Mutating a minibinder against a PTS EIIA type-2 domain

The target is a PTS EIIA type-2 domain-containing protein from Comamonadaceae.

Target sequence: MIDLAQLRLDVEARVGVALSDATELFKFVDHIVSDGKRIQTGAVARQLALRQVRRGTSLGGGVAVPHAAVRRLPRARLIYIQLQAAITMDVSDHEAVRDVLTLLVRYPPSPADHALLECIRDPDMNPVLIDLLRRGCCAEVVERLARGA

Starting binder: RLFDYYDVLVRRLLDGAAGARNVSVEEFADALALIPDFSDLRVGETRVARVKSPSGALLEVTATKRRYVAD

The two are predicted to dock like this:
Amino acid sequence: MIDLAQLRLDVEARVGVALSDATELFKFVDHIVSDGKRIQTGAVARQLALRQVRRGTSLGGGVAVPHAAVRRLPRARLIYIQLQAAITMDVSDHEAVRDVLTLLVRYPPSPADHALLECIRDPDMNPVLIDLLRRGCCAEVVERLARGA
Amino acid sequence: RLFDYYDVLVRRLLDGAAGARNVSVEEFADALALIPDFSDLRVGETRVARVKSPSGALLEVTATKRRYVAD
Repeated sequence: MIDLAQLRLDVEARVGVALSDATELFKFVDHIVSDGKRIQTGAVARQLALRQVRRGTSLGGGVAVPHAAVRRLPRARLIYIQLQAAITMDVSDHEAVRDVLTLLVRYPPSPADHALLECIRDPDMNPVLIDLLRRGCCAEVVERLARGA
Repeated sequence: RLFDYYDVLVRRLLDGAAGARNVSVEEFADALALIPDFSDLRVGETRVARVKSPSGALLEVTATKRRYVAD
């Protein structure tokens, strides 16, 4: 069991967010993360969009996990966004998403960042992540992401 | 796009001291149920509240009302 304090990865939350689609969502995340100096405005949104085009990030159950590696990011960020109304993240999926758990890691990724990315991308972990999120086990989701299990 | 939202931090308190280690998403959701009680916050204001979850955990909720303006 990985200690969240040891990972230095807190869940940041934004509640009551009113957005219409994935593009607006990625701009909102960019707004939260970019400072316009270290991280150029628009860079976070671009990396999230590029990743999303490659393969959708919906896990089912109204949950999506957008993720990307971002240059000059000082540390990994995990940002939970609760939407007021569901949005479609991927037109081919048609699934409405209300809960968004965004993972941003450094580019190039640290070893810990690699583990988080591999866990998110592992198709065997998707059912585990969905089950944990549906049961309301955010801390366990973070621990699973960090361990790669 | 223009909307107000809440920037929220939830901490699980141990023995009344600061220093929560873990918050489940269920405990997180219990804390978020307080957000309607914060409707009188002005943008930029922060409120701290404590709630006892159904699990018996004491949670500290810190919520700041923020405004998002996008083009």

All structures and binding changes described here are a computational model's predictions, not measurements.

1. The first candidate makes A29F in the binder's first helix, where Ala29 has no lasting contact with the target. Binding is predicted to strengthen, and this becomes the template, the best design so far, on which further mutations are made. Phe29 lies against target Tyr80, Leu132 and Leu133, and the binder settles into a shifted pose. The ring probably covers a hydrophobic patch that alanine cannot reach.

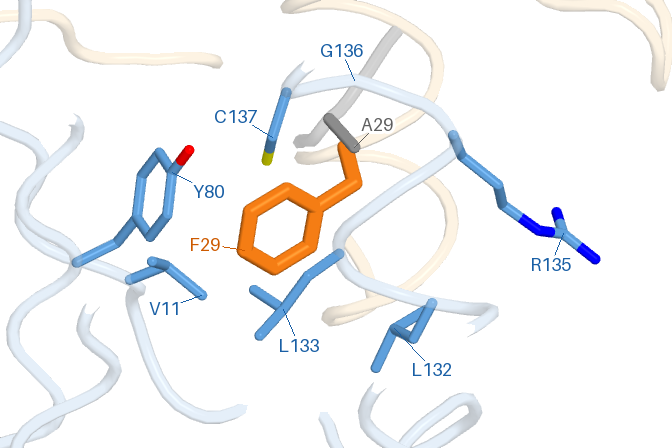
A29F near target Tyr80, Leu132 and Leu133, with the old side chain gray (overlaid on the new pose), the new one orange and target residues blue. Each close-up shows one of several predicted models, with close polar atoms joined by dashes; the text follows the consensus of the predictions, so the two can differ.

2. Next come Y5V, D7Y, N22Q and V23H. In the binder's first strand, Tyr5 rests on target Arg14, Val17 and Phe28, and Asp7 forms a salt bridge with Arg14. Loop residue Asn22 makes a backbone hydrogen bond to target Arg8, which Val23 grazes. By the model, this candidate is far less likely to bind. No reliable pose emerges; losing both the ring and the charge beside Arg14 is a plausible cause.

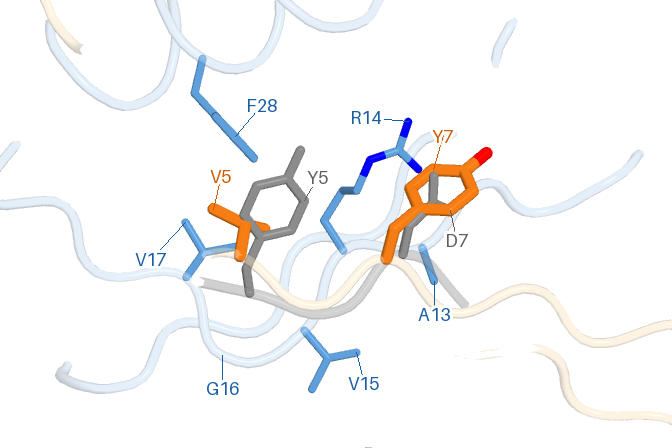
Y5V and D7Y overlaid on the template's pose, near target Arg14, Val17 and Phe28.

3. This candidate combines Y6S, V8I, E27D and F29V. Binder Tyr6 and Val8 pair through their backbones with target Val15 and Ala13, Glu27 pairs with target Arg8, and Phe29 covers the hydrophobic patch. The mutations are predicted to weaken binding. Strand pairing survives, as backbone bonds often do after a substitution, but the shorter Asp27 loses the salt bridge and Val29 touches target Glu140 instead of the patch. Lost hydrophobic packing may contribute.

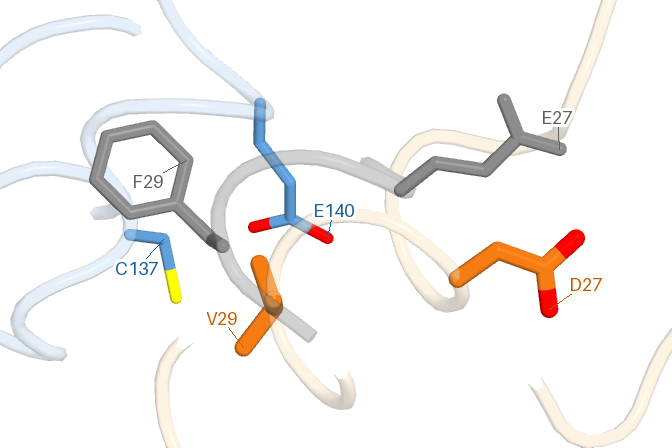
F29V and E27D, with the old binder overlaid on the new pose, and target Cys137 and Glu140.

4. R1Y, F3W, N22K and E27W are tried together. Binder Arg1 and Glu27 form salt bridges with target Glu24 and Arg8, Asn22 also meets Arg8, and Phe3 lies on target Val17, Ala18, Leu19 and Phe28. Predicted binding weakens sharply, and the model cannot place the binder with confidence. Bulky rings replace both salt-bridging residues while lysine brings positive charge near Arg8, and any of these could be responsible.

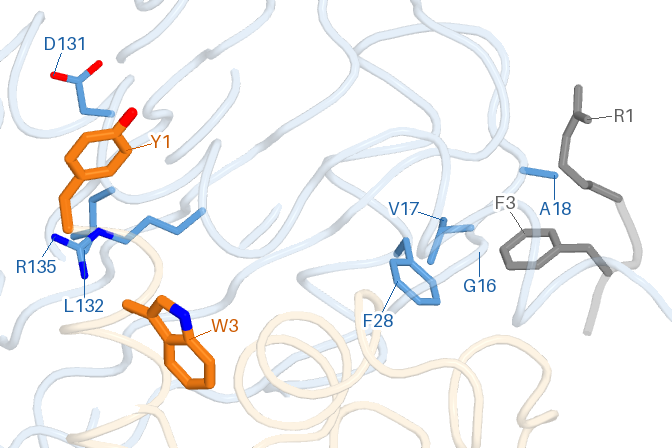
F3W and R1Y overlaid on the template's pose, near target Val17, Ala18 and Phe28.

5. The mutations here are R1I, Y6F, V23A and V25P. Binder Arg1 pairs with target Glu24, Tyr6 bonds to the backbones of target Val15 and Leu145, and Val23 makes only glancing contact. Val25, in the helix, hydrogen-bonds through its backbone to target Ala5 and Leu7. The model makes binding much less likely and finds no dependable pose. Proline is one suspect, since it lacks the amide hydrogen that position 25 probably donates.

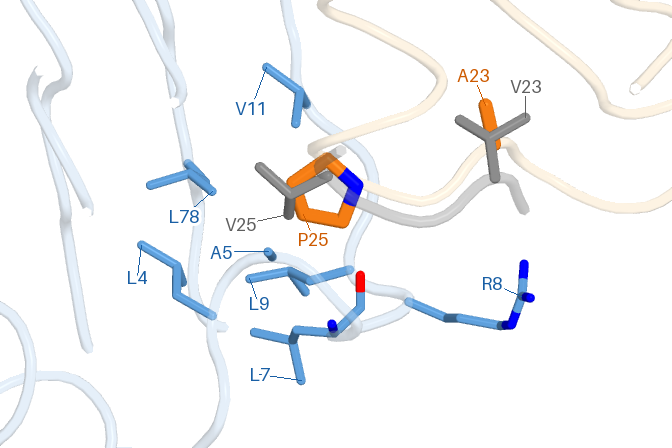
V25P and V23A overlaid on the template's pose, near target Ala5, Leu7 and Arg8.

6. This candidate carries F3I, V23P, S24T and I35A. Binder Phe3 spans target Val17 to Leu19 and Phe28; in the loops, Val23 brushes target Leu7 and Arg8, Ser24 touches Gln6, and Ile35 meets Arg144 and Leu145. It is more likely to bind, by the model, and becomes the template with all four mutations. Pro23 gains a backbone hydrogen bond with target Leu9, and Thr24 reaches Arg8 as well as Gln6. Ile3 keeps only Ala18, and Ala35 loses contact. A stiffer, better-seated loop may outweigh these losses, though no mutation can be credited alone.

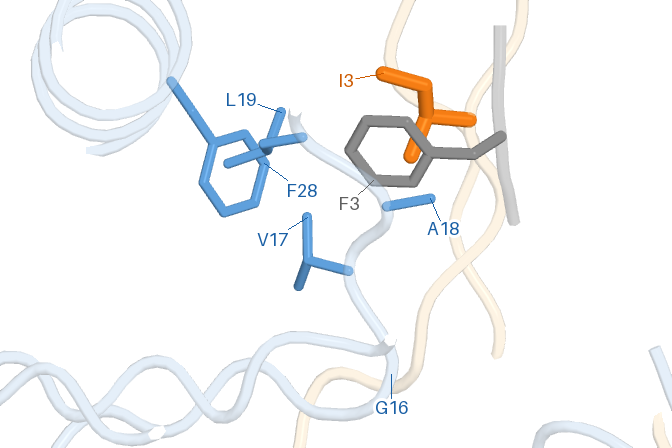
F3I near target Val17, Ala18, Leu19 and Phe28.

7. E27Q neutralizes the binder glutamate that forms a salt bridge with target Arg8. Predicted binding is essentially unchanged, and the template stays. Gln27 only skims Arg8, while binder Asp37 gains a salt bridge with target Arg144. Either the original pair contributes little or the new one compensates.

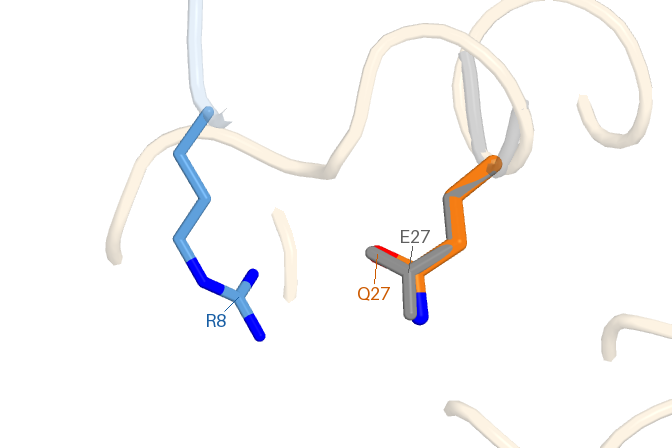
E27Q beside target Arg8.

8. R1Y, Y6W, F38L and S39L alter binder Arg1, which holds target Ala18 and Glu24, Tyr6, which lies on target Val15, and two loop residues without regular contacts. The set is predicted to weaken binding greatly. Trp6 extends to target Leu145 and Ala146, and Leu39 to Arg144 and Leu145, but Tyr1 loses the salt bridge and binder Asn22 lets go of target Arg8. The added packing apparently cannot offset the losses.

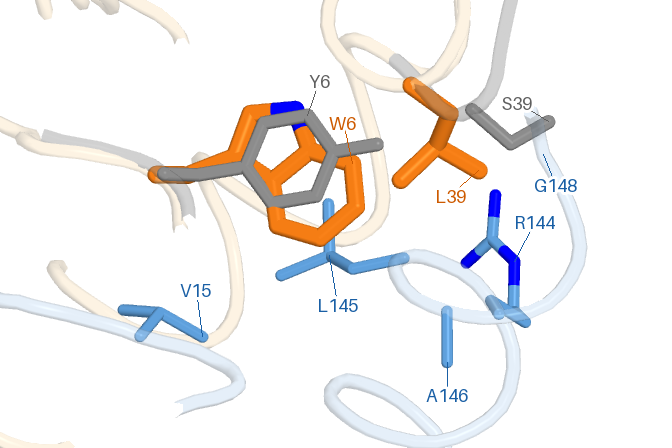
Y6W and S39L near target Val15, Arg144, Leu145 and Ala146.

9. F29I replaces the binder ring that now contacts target Tyr80, Leu132, Leu133, Arg135 and Gly136. The model rates this candidate less likely to bind. Ile29 retains only Leu132 and Arg135, suggesting that a hydrophobic side chain here also needs the ring's reach and shape.

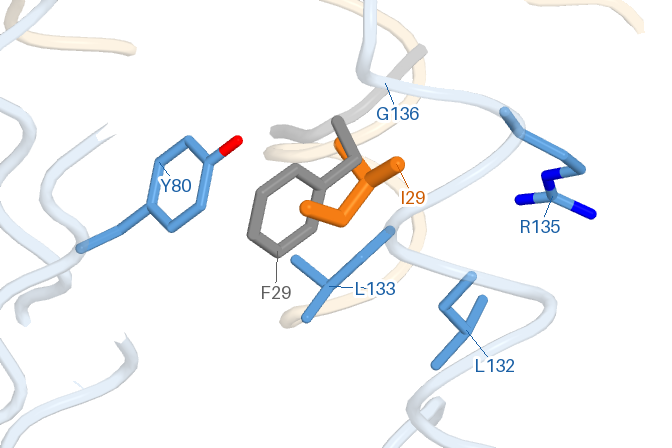
F29I near target Tyr80, Leu132, Leu133 and Arg135.

10. A33I enlarges a binder helix residue that lightly touches target Arg135 and Gly136. Binding is predicted to weaken. Ile33 fits against target Arg135 and Cys137, yet binder Asn22 loses its hold on target Arg8. The extra bulk may nudge the helix, gaining contact locally at a cost elsewhere.

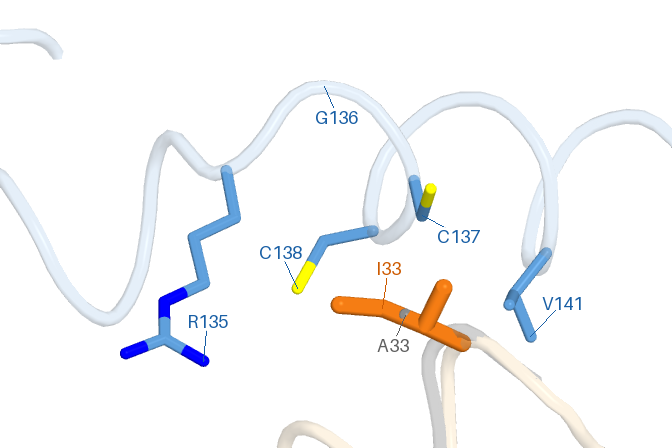
A33I near target Arg135, Gly136 and Cys137.

11. This candidate makes R1E, P23A, L32M and D71L. Binder Arg1 pairs with target Glu24, Pro23 bonds to target Leu9, Leu32 sits on target Tyr80 and Gly136, and Asp71 has no stable partner. Binding becomes far less likely in the model. Glu1 disengages, plausibly repelled by Glu24; Ala23 loses the backbone bond, and Met32 loses Tyr80. The damage could be spread across these separate sites.

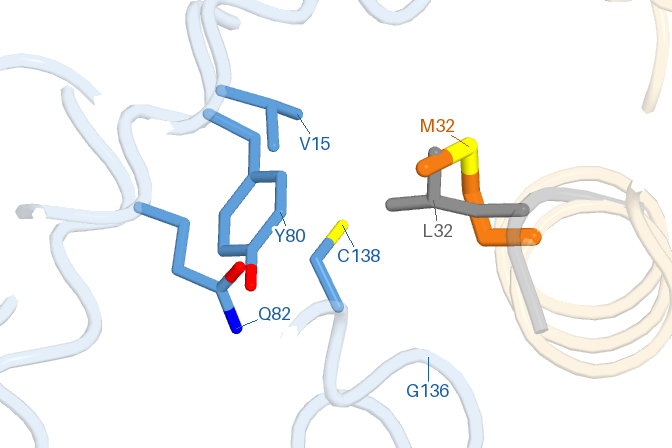
L32M near target Tyr80 and Gly136.

12. R1Q, E27A, D30N and D37N each remove a binder charge. Arg1 and Glu27 pair with target Glu24 and Arg8, Asp30 grazes target Arg135, and Asp37 makes no persistent contact. A large weakening of binding is predicted. Both salt bridges vanish, as does the bond from binder Pro23 to target Leu9. Since candidate 7 tolerates a neutral residue 27, the loss of Arg1 or the cumulative loss of charges seems the likelier cause.

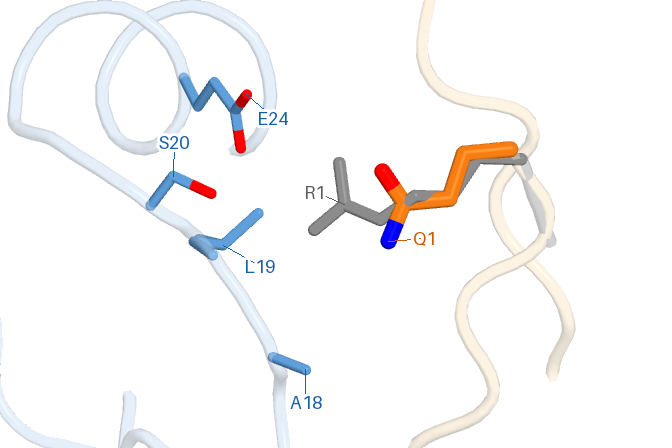
R1Q near target Ala18, Ser20 and Glu24.

13. E26R reverses a charge in the binder helix. Glu26 makes a backbone bond with target Ala5, a hydrogen bond to Gln6 and a salt bridge with Arg135, and also touches Leu132. The candidate is about as likely to bind, by the model, so the template stands. Arg26 keeps only the Ala5 contacts, which suggests that the backbone matters more here than the charge.

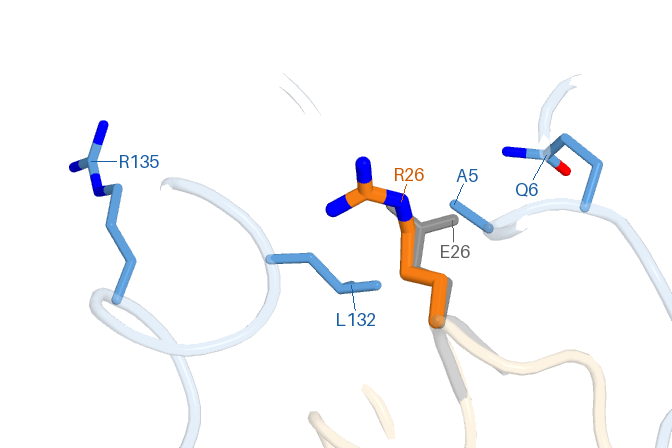
E26R near target Ala5, Gln6, Leu132 and Arg135.

14. F29L puts leucine in place of the binder ring on the patch around target Tyr80 and Leu132. Predicted binding weakens severely. Leu29 touches target Leu132 and Leu133 but, like isoleucine, misses Tyr80, again pointing to incomplete coverage. The contacts do not explain why leucine fares worse than isoleucine.

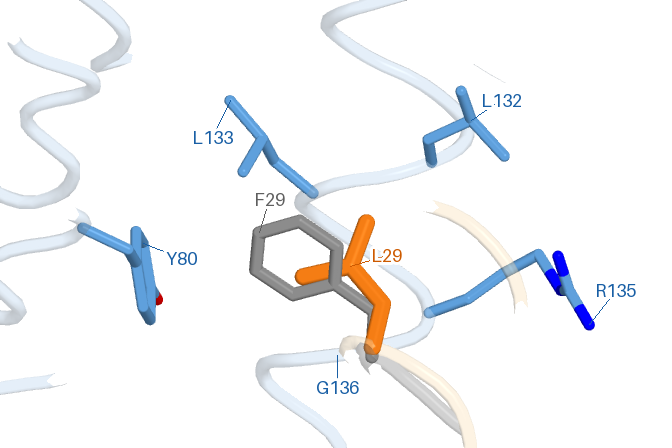
F29L near target Tyr80, Leu132 and Leu133.

15. F28R changes the binder helix residue that rests on target Val11 and Ala13. According to the model, the candidate is much less likely to bind. Arg28 forms a salt bridge with target Asp10 and still touches Val11, but it leaves Ala13 and the pose shifts. A new ion pair seems a poor exchange for a ring on this nonpolar surface.

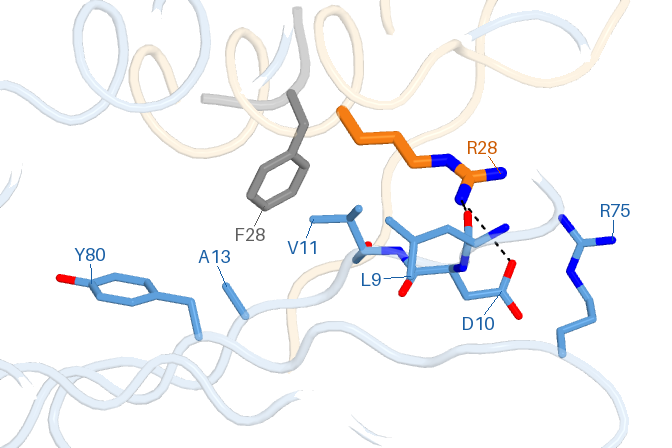
F28R near target Asp10, Val11 and Ala13.

16. F29Y adds a hydroxyl to the binder ring lying against target Tyr80, Leu132, Leu133, Arg135 and Gly136. The mutation is predicted to weaken binding. Tyr29 keeps Tyr80 and the leucines but trades Arg135 and Gly136 for Cys137, and binder Asn22 and Pro23 lose their backbone bonds to the target. The hydroxyl may be costly to bury or may displace the ring.

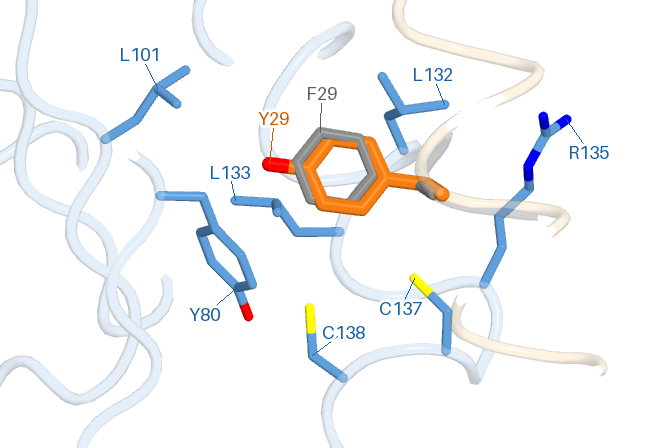
F29Y near target Tyr80, Leu132, Leu133 and Cys137.

The best design overall is candidate 6, which carries A29F, F3I, V23P, S24T and I35A. It has a confidently modelled interface and is predicted to be far more likely to bind than the starting design.

Final binder: RLIDYYDVLVRRLLDGAAGARNPTVEEFFDALALAPDFSDLRVGETRVARVKSPSGALLEVTATKRRYVAD

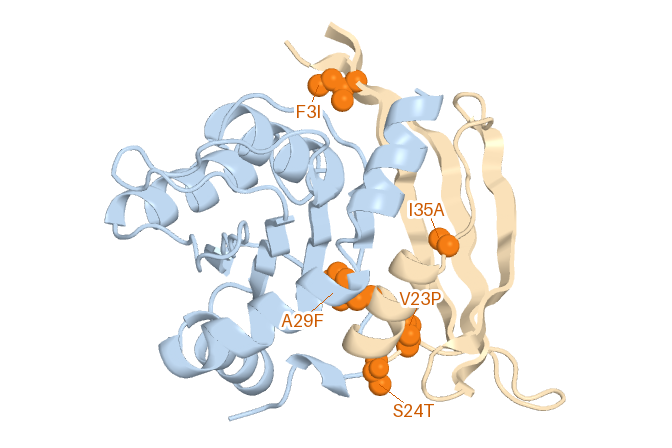
The final complex, with the target pale blue, the binder pale orange and the side chains that differ from the start as orange spheres.

Against this target, the predictions most clearly favor phenylalanine at binder positions 28 and 29, the first on target Val11 and Ala13 and the second on Tyr80, Leu132 and Leu133. They disfavor arginine at 28, alanine, isoleucine, leucine or tyrosine at 29, and the added bulk of isoleucine at 33.

The favored design also holds the target by its backbone: binder residues 6 and 8 pair with target Val15 and Ala13, and residues 23, 25 and 26 bond along target Ala5 to Leu9. Proline appears to suit position 23 but is best avoided at 25. Binder Arg1 facing target Glu24, Tyr5 and Asp7 beside target Arg14, and Leu32 on target Tyr80 look worth keeping, although each is changed only alongside other mutations. The charges at binder positions 26 and 27 appear individually dispensable. Above all, the predictions favor well-fitted rings and intact backbone bonds over extra contacts that disturb them.